Mutating a minibinder against a Paenibacillus DUF3168 protein

An arginine surrounded by acidic binder side chains was the most distinctive residue of this site. It sat on a strand of the target, a DUF3168 domain-containing protein from Paenibacillus.

Target sequence: MHSAEIRQGVMRRLGEIFPDMAVLDAEAAADATAPYCAVRIRSGSRQRTGERRYAATWQVEVDYVPGEAGNRPHPDEVADALYDALELVDFGTMRCRGVEMSHEYPDHMLRFRVQYALTLLREREPGSKMEAMKQEERIRDEH

Starting minibinder, 90 residues: SPLRQVMHVKLRFEEMPEGLEVLREDYGVIVDPDTNIVTLLGVLDVDELTDEVLDEAEPAVRALLARVRALFGDFEVLDIAIAPQPADDV

Predicted structure:
Amino acid sequence: MHSAEIRQGVMRRLGEIFPDMAVLDAEAAADATAPYCAVRIRSGSRQRTGERRYAATWQVEVDYVPGEAGNRPHPDEVADALYDALELVDFGTMRCRGVEMSHEYPDHMLRFRVQYALTLLREREPGSKMEAMKQEERIRDEH
Amino acid sequence: SPLRQVMHVKLRFEEMPEGLEVLREDYGVIVDPDTNIVTLLGVLDVDELTDEVLDEAEPAVRALLARVRALFGDFEVLDIAIAPQPADDV
């Protein structure tokens, strides 16, 4: 699981709940015309919690820029929809629960924040099978 | 709805193996034939992930990988992750 997968999963979910609104990577939003949502991975961490265990977290930020008045949802309605829709998001074959959800209204836009977390186990290294075989040989020799 | 901890094991094969249905007795099996990626889903039947649960999960994953290798040949492990998921979605 990587930051791009988290960002893409959130963007896909937003496209499902707001099919008529532009949903953008934050880098692409610099030239966008309101109304739109922009998705950013604000920060992330990977902390070793055991020999082969990592706690991974991503802080996701969704900005809704409503623009001038017109045929667009009210920011309060968008915030309510985000709490519901981002509570559980499908990141491909994995679904994660959103936690630590909050929102605020900086500069006449909506900023929504949510955290996703999971546990990673380390078995991805190219030599892992060979190392396991060597360990098995040593154990048998010690008996 | 109540959440369960679900283990996700992503494997990439050089060639997509046949006979993966035998694993469906014990795991969810998702196949992407365009990438030769197989994702195995195991429910841990717990709502909280403790060190004790993880101490049991790690050798179970190693045993699963050994079983898959014995049945279907070599693979690359792309990811092993555990996350909460609604039980009705597994």
């Amino acid at each position: 699981m990587h930051s791009a997968e988290i960002r893409q999963g959130v963007m896909r979910r937003l496209g499902e709940i707001f099919p008529d609104m532009a949903v953008l990577d934050a880098e692409a939003a610099a030239d966008a015309t309101a109304p739109y949502c922009a998705v950013r991975i604000r920060s992330g961490s990977r902390q070793r919690t055991g020999e082969r265990r990592y706690a991974a977290t991503w802080q996701v930020e969704v900005d809704y820029v409503p623009g001038e008045a017109g045929n667009r949802p009210h920011p309060d309605e968008v915030a309510d929809a985000l709490y519901d829709a981002l509570e559980l998001v499908d990141f491909g074959t994995m679904r994660c629960r959103g936690v630590e959800m909050s929102h605020e209204y900086p500069d006449h836009m909506l900023r929504f924040r949510v955290q996703y977390a999971l546990t990673l186990l380390r078995e991805r290294e190219p030599g892992s099978k060979m190392e396991a075989m060597k360990q098995e040989e040593r154990i048998r020799d010690e008996h | 709805s109540p959440l369960r901890q679900v283990m996700h094991v992503k494997l990439r094969f050089e060639e997509m193996p046949e006979g993966l249905e035998v694993l469906r007795e014990d795991y969810g099996v998702i196949v992407d034939p365009d990438t030769n990626i197989v994702t195995l889903l195991g429910v841990l039947d717990v709502d909280e992930l403790t060190d004790e649960v993880l101490d049991e999960a790690e050798p179970a994953v190693r045993a699963l990988l050994a079983r898959v290798r014995a049945l279907f040949g070599d693979f690359e492990v792309l990811d092993i992750a555990i996350a909460p998921q609604p039980a009705d979605d597994v």

That arginine, target Arg53, formed salt bridges with Asp51, Asp55 and Glu58 on the binder's second helix. The binder's fourth strand paired with the target backbone at Thr119 and Leu121, while its first strand lay against target Thr93, Met94 and Arg97.

All structures and effects here came from computational prediction, and none was measured. Each round was built on and compared with the parent sequence, meaning the best design up to that point.

1. H8Y/L54Q changed two binder positions. His8, on the first strand, had hydrogen-bonded to the backbone of target Thr93 and touched Met94. Leu54, on the second helix, had rested against target Arg53 and Thr119, with a backbone hydrogen bond to Arg53. In this variant, predicted recognition of the target was poorer. No reliable pose emerged, and the effects of the two mutations could not be separated.

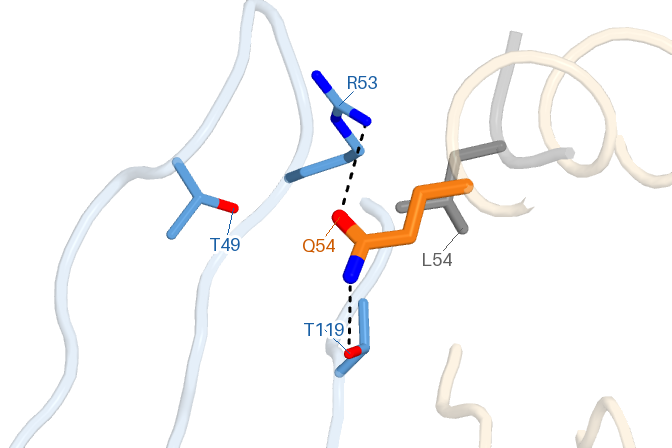
L54Q near target Thr49, Arg53 and Thr119, with the old side chain gray, the new one orange and target residues blue. Only one of the repeated predictions is pictured each time, with dashes for its possible hydrogen bonds; some don't hold up in repeat predictions, and the text doesn't count them.

2. V43P/D55N replaced third-strand Val43, which had no consistent target contact, and second-helix Asp55, which paired with target Arg53. Together, these mutations in the binder were predicted to weaken binding. The binder could not be placed with confidence. Proline lacks the amide hydrogen used in strand pairing and may have disturbed the sheet, though this round alone could not establish that.

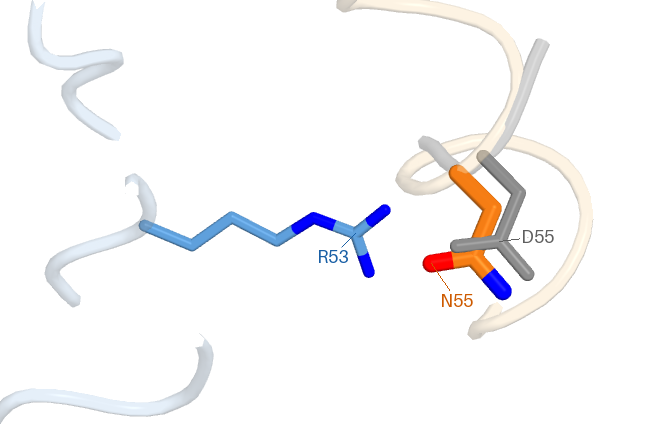
D55N beside target Arg53, with the variant laid onto the parent's pose.

3. L54H put histidine where the binder's leucine had lain against target Arg53 and Thr119. Computationally, the binder carrying L54H bound unfavorably compared with the parent sequence. Its position on the target was uncertain, but a flat, polar ring was plausibly a poor substitute for an aliphatic side chain here.

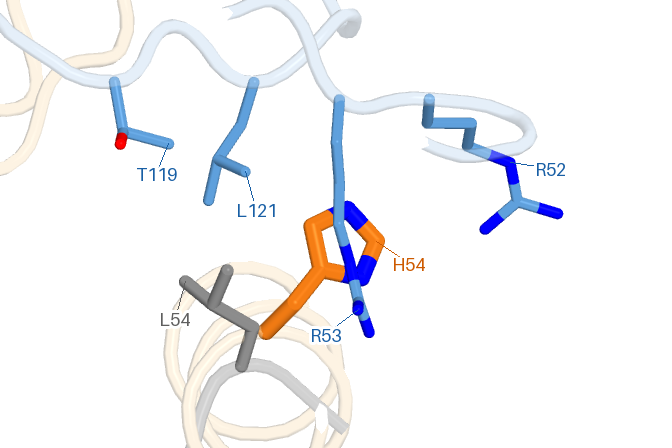
L54H superimposed on the parent's pose, with target Arg52, Arg53, Thr119 and Leu121.

4. D89W altered the binder's C-terminal loop, where Asp89 had formed a salt bridge with target Arg95. There was reason to expect that D89W made binding neither stronger nor weaker. The tryptophan leaned on target Asp90 and Arg95, so added surface contact may have offset the lost charge pair. The parent sequence kept Asp89.

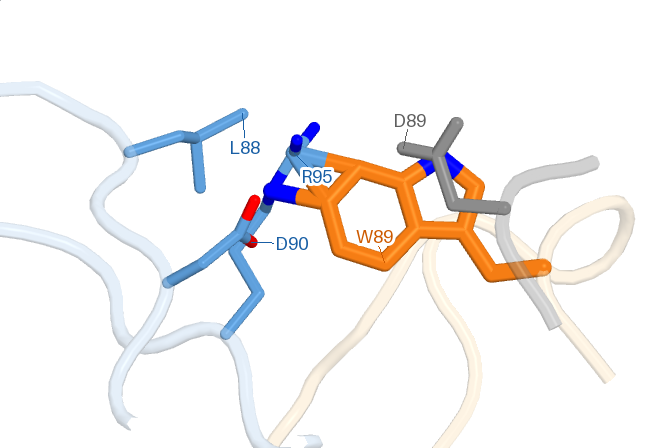
D89W with target Leu88, Asp90 and Arg95.

5. D55N, now alone, removed the charge from one of the binder's partners for target Arg53. The predicted outcome was an essentially unchanged complex, and the mutation was not retained. Asn55 still hydrogen-bonded to Arg53, and the nearby binder acids probably made its charge dispensable. This pointed to V43P as the likely problem in round 2.

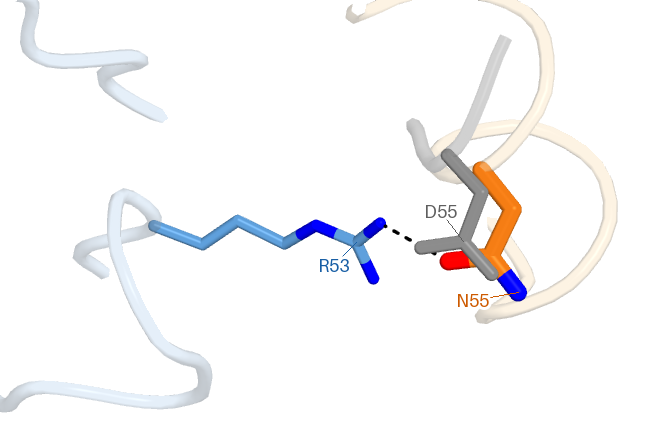
D55N next to target Arg53.

6. I80H changed a fourth-strand residue that had shared a backbone hydrogen bond with target Leu121 and nestled against Leu121 and Glu123. In the I80H variant, modelled recognition of the target was poorer. There was no dependable pose to inspect. Isoleucine favors strands and suits a leucine neighbor, and histidine probably served less well in both respects.

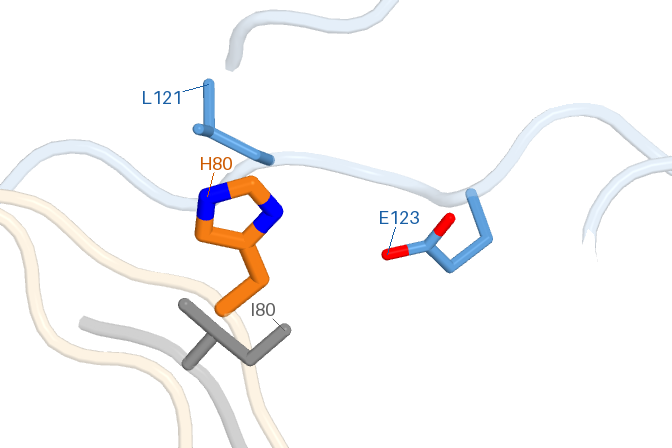
I80H with target Leu121 and Glu123.

7. I82E introduced an acid farther along that strand, where Ile82 had paired with the backbone of target Thr119 and touched Leu121. This mutation in the binder weakened predicted binding. The model settled on no clear arrangement, but drawing a carboxylate out of water to lie beside a leucine would likely have been costly.

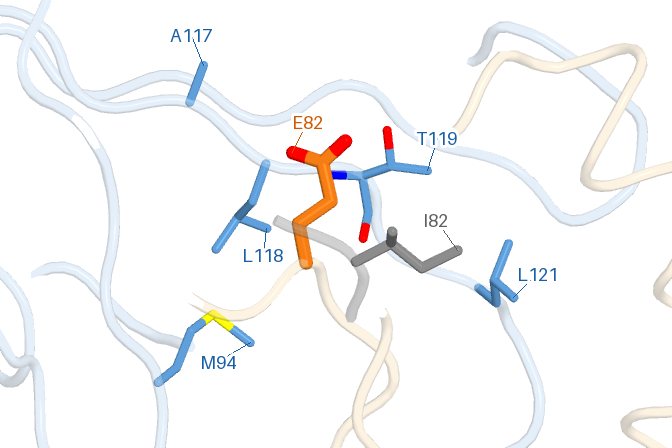
I82E overlaid on the parent's pose, with target Met94, Ala117, Leu118, Thr119 and Leu121.

8. I82Y substituted an aromatic ring for the same isoleucine, opposite target Thr119 and Leu121. Computationally, this binder bound less favorably than the parent sequence. Its placement was again unresolved. Taken with I82E, the result suggested that the position preferred a compact, branched hydrophobic side chain.

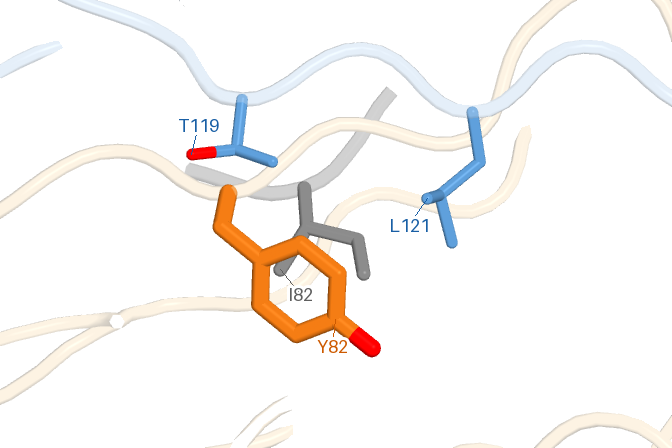
I82Y beside target Thr119 and Leu121.

9. V22G removed a side chain from the binder's first helix, where Val22 had made no lasting contact with the target. The mutation was expected to make binding weaker. No trustworthy pose resulted, and interface contacts offered no explanation. Glycine is a poor helix former and may have loosened the binder's own fold.

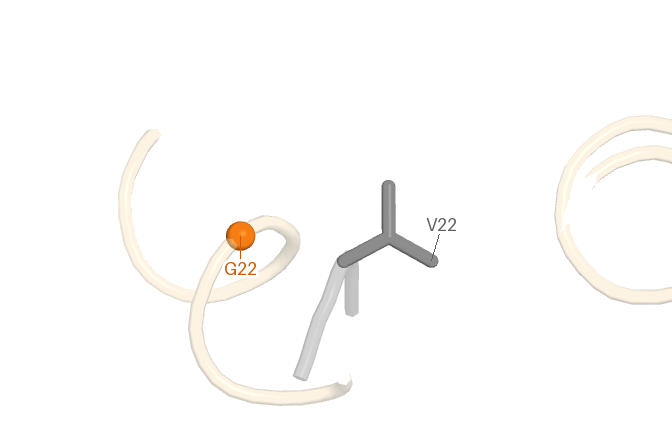
V22G, with no target residue close enough to be drawn.

10. L78I exchanged fourth-strand Leu78, which also lacked a steady target contact, for its isomer. The computed outcome was a destabilized complex. The binding geometry was uncertain, and contacts did not account for the loss. Moving the branch closer to the backbone may have upset packing within the binder.

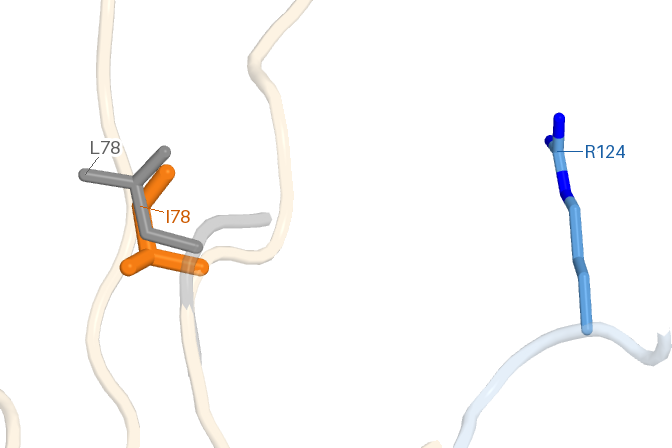
L78I near target Arg124.

11. L54D placed an acid at the helix position where leucine had contacted target Arg53 and Thr119. In the L54D variant, recognition was predicted to be poorer, and no convincing pose was found. An aspartate near an arginine could look attractive, but every polar replacement of Leu54 had appeared in a lower-ranked variant, suggesting that nonpolar packing mattered more here.

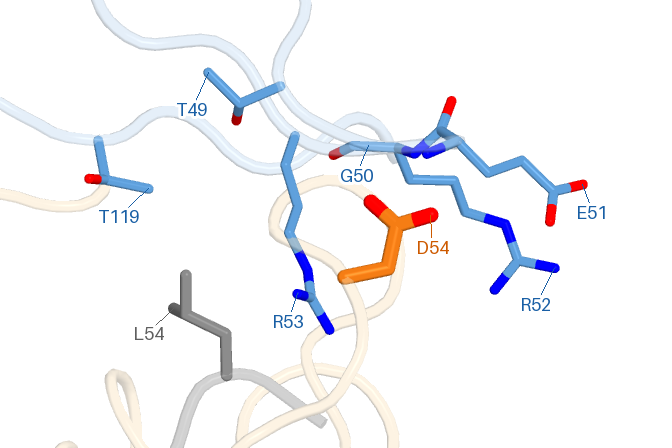
L54D laid onto the parent's pose, with target residues including Arg52, Arg53 and Thr119.

12. D79E lengthened a fourth-strand acid that had hydrogen-bonded to the backbone of target Met1. D79E in the binder strengthened predicted binding and entered the parent sequence. Glu79 preserved the hydrogen bond and also lay against target Met1 and Leu120. The extra methylene probably let it reach nonpolar surface without giving up its polar partner.

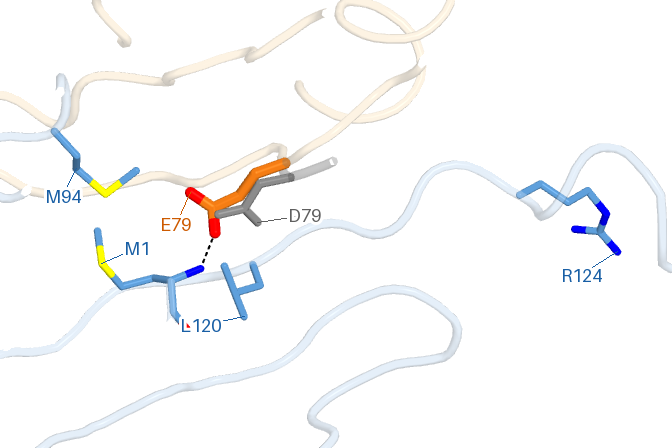
D79E with target Met1, Met94, Leu120 and Arg124.

13. R62D reversed a charge on the second helix, where binder Arg62 had sat close to target Arg52. Computationally, the binder carrying R62D bound more favorably than the parent sequence, and the mutation was carried forward. Asp62 formed salt bridges with target Arg52 and Arg124 and rested against the latter, while binder Val77 gained contact with target Glu123. Turning repulsion into attraction was the likely reason.

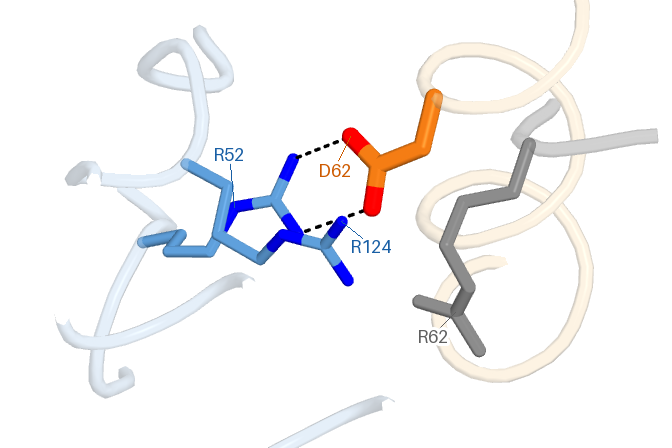
R62D with target Arg52 and Arg124.

14. H8W/A83N changed first-strand His8 and fourth-strand Ala83, both of which had touched target Met94. There was reason to expect stronger binding from the pair, and both joined the parent sequence. Trp8 spread across target Thr93, Met94 and Arg95, while Asn83 hydrogen-bonded to the Arg95 backbone and touched target Leu118. Binder Ile30 and Glu58 lost their packing against target Thr93 and Arg53, respectively. The broader ring, the new hydrogen bond or both could have supplied the gain.

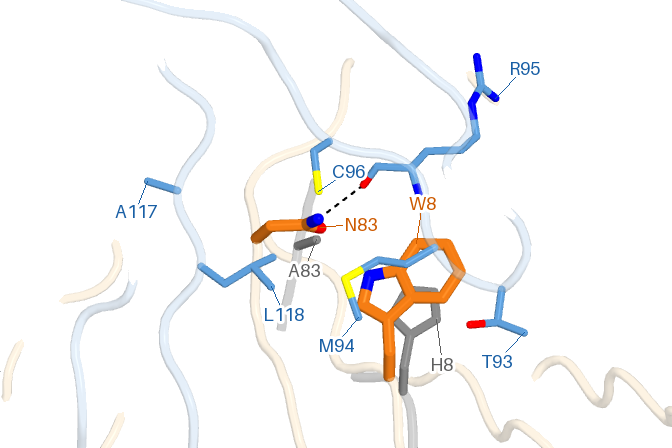
H8W/A83N with target Thr93, Met94, Arg95, Cys96, Ala117 and Leu118.

15. L3M replaced first-strand Leu3, which had leaned on target Arg97. The predicted outcome was a less stable complex. Met3 still touched Arg97, and binder Asp89 even gained packing against target Arg95, so the contacts did not explain the decline. The more flexible methionine may have cost more to hold in place.

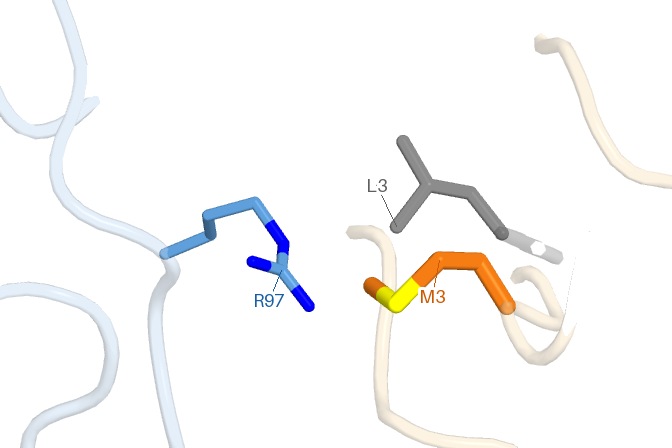
L3M beside target Arg97.

16. W8L/E79L removed the indole covering target Thr93, Met94 and Arg95, along with the glutamate that engaged target Met1 and Leu120. In this variant, computed recognition was poorer. Leu8 reached only Met94, and Leu79 lost the hydrogen bond and merely grazed Met1, Thr93 and Leu120. Among other shifts, binder Glu58 moved its packing from target Arg52 to Arg53, and binder Ile82 stopped pressing against target Leu121. Either mutation could have contributed.

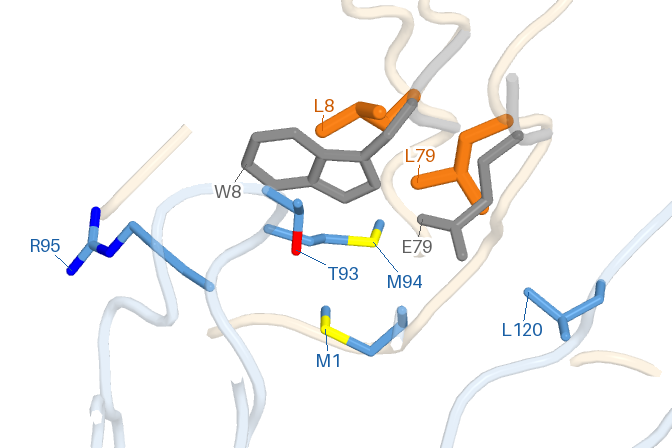
W8L/E79L with target Met1, Thr93, Met94, Arg95 and Leu120.

17. W8L alone took the indole away from target Thr93, Met94 and Arg95 while leaving Glu79 intact. This mutation in the binder was predicted to weaken binding greatly. Leu8 touched Thr93 and Met94 but missed Arg95. Binder Ile30, Thr39 and Asn83 picked up contacts on that patch, yet Leu3, Glu79 and Ile82 lost packing against target Arg97, Leu120 and Leu121, respectively. The large ring thus seemed to help seat the whole sheet. The contacts did not make clear why the double mutation had suffered less.

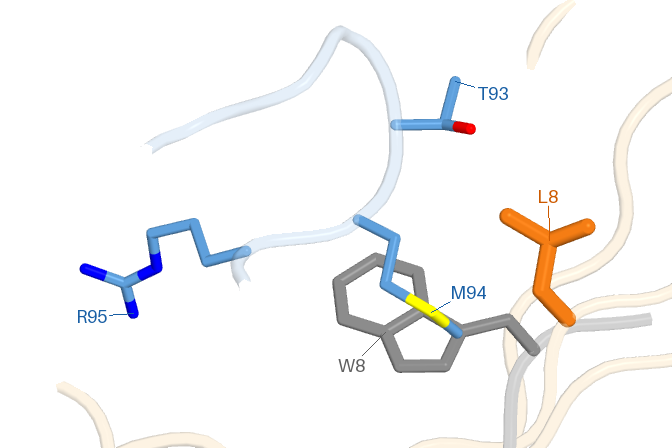
W8L with target Thr93, Met94 and Arg95.

18. W8K put a long, positive side chain in place of the same tryptophan over target Thr93, Met94 and Arg95. Computationally, the binder carrying W8K compared unfavorably with the parent sequence. Like leucine, lysine reached Thr93 and Met94 but not Arg95, and binder Leu3 and Glu79 again lost their hold on target Arg97 and Leu120. Length apparently could not replace a broad aromatic face.

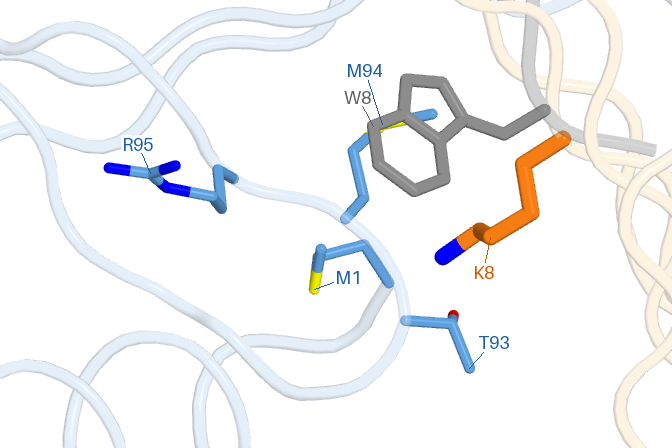
W8K with target Met1, Thr93, Met94 and Arg95.

19. L3W enlarged the first-strand residue that had rested on target Arg97. The mutation was expected to make binding stronger, and it was kept. Trp3 maintained that contact, binder Pro84 also met Arg97, and binder Gln85 exchanged packing against target Arg95 for a hydrogen bond. An indole can lie against arginine in a cation–π interaction, which may explain its advantage over both leucine and methionine.

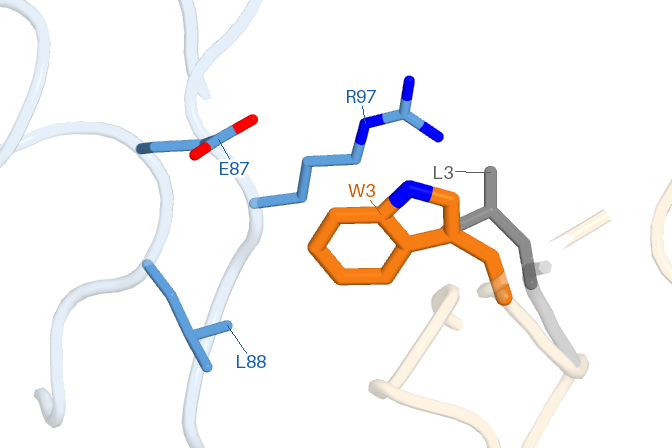
L3W with target Glu87, Leu88 and Arg97.

The best design overall carried L3W/H8W/R62D/D79E/A83N. It ranked far above the starting design, and its interface was predicted with confidence.

Final sequence: SPWRQVMWVKLRFEEMPEGLEVLREDYGVIVDPDTNIVTLLGVLDVDELTDEVLDEAEPAVDALLARVRALFGDFEVLEIAINPQPADDV

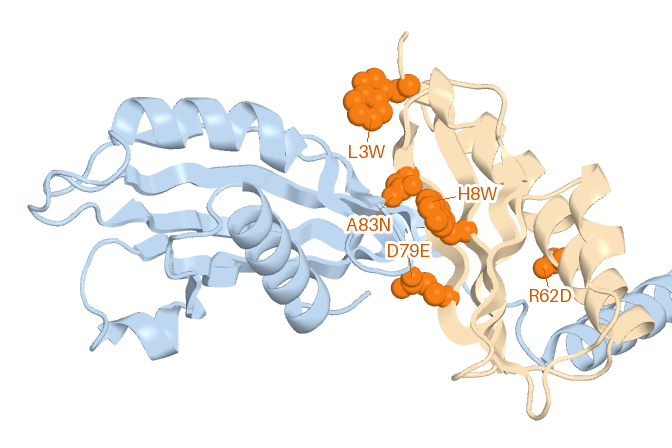
The whole final complex, with the target pale blue, the binder pale orange and side chains that differ from the start as orange spheres.

The predictions favored a binder that paired a strand with target Thr119 and Leu121, using isoleucines at positions 80 and 82. On that strand, Glu79 suited target Met1 and Leu120 better than the shorter aspartate. Asn83 reached the backbone of target Arg95, although its own contribution was never isolated. On the first strand, broad aromatic side chains fared best, with Trp8 over target Thr93 and Met94 and Trp3 against target Arg97. On the second helix, the favored arrangement was a nonpolar Leu54 among acids facing target Arg52 and Arg53. Asp62 was preferred to arginine, whereas Asp55 and Asp89 each tolerated the neutral replacement tried.

The predictions argued against a positive charge near target Arg52, polar residues at binder position 54, histidine at 80, glutamate or tyrosine at 82, methionine at 3, and lysine or especially leucine at 8. They also favored leaving binder Val22, Leu78 and probably Val43 alone, since these residues may have supported the fold that presented the interface.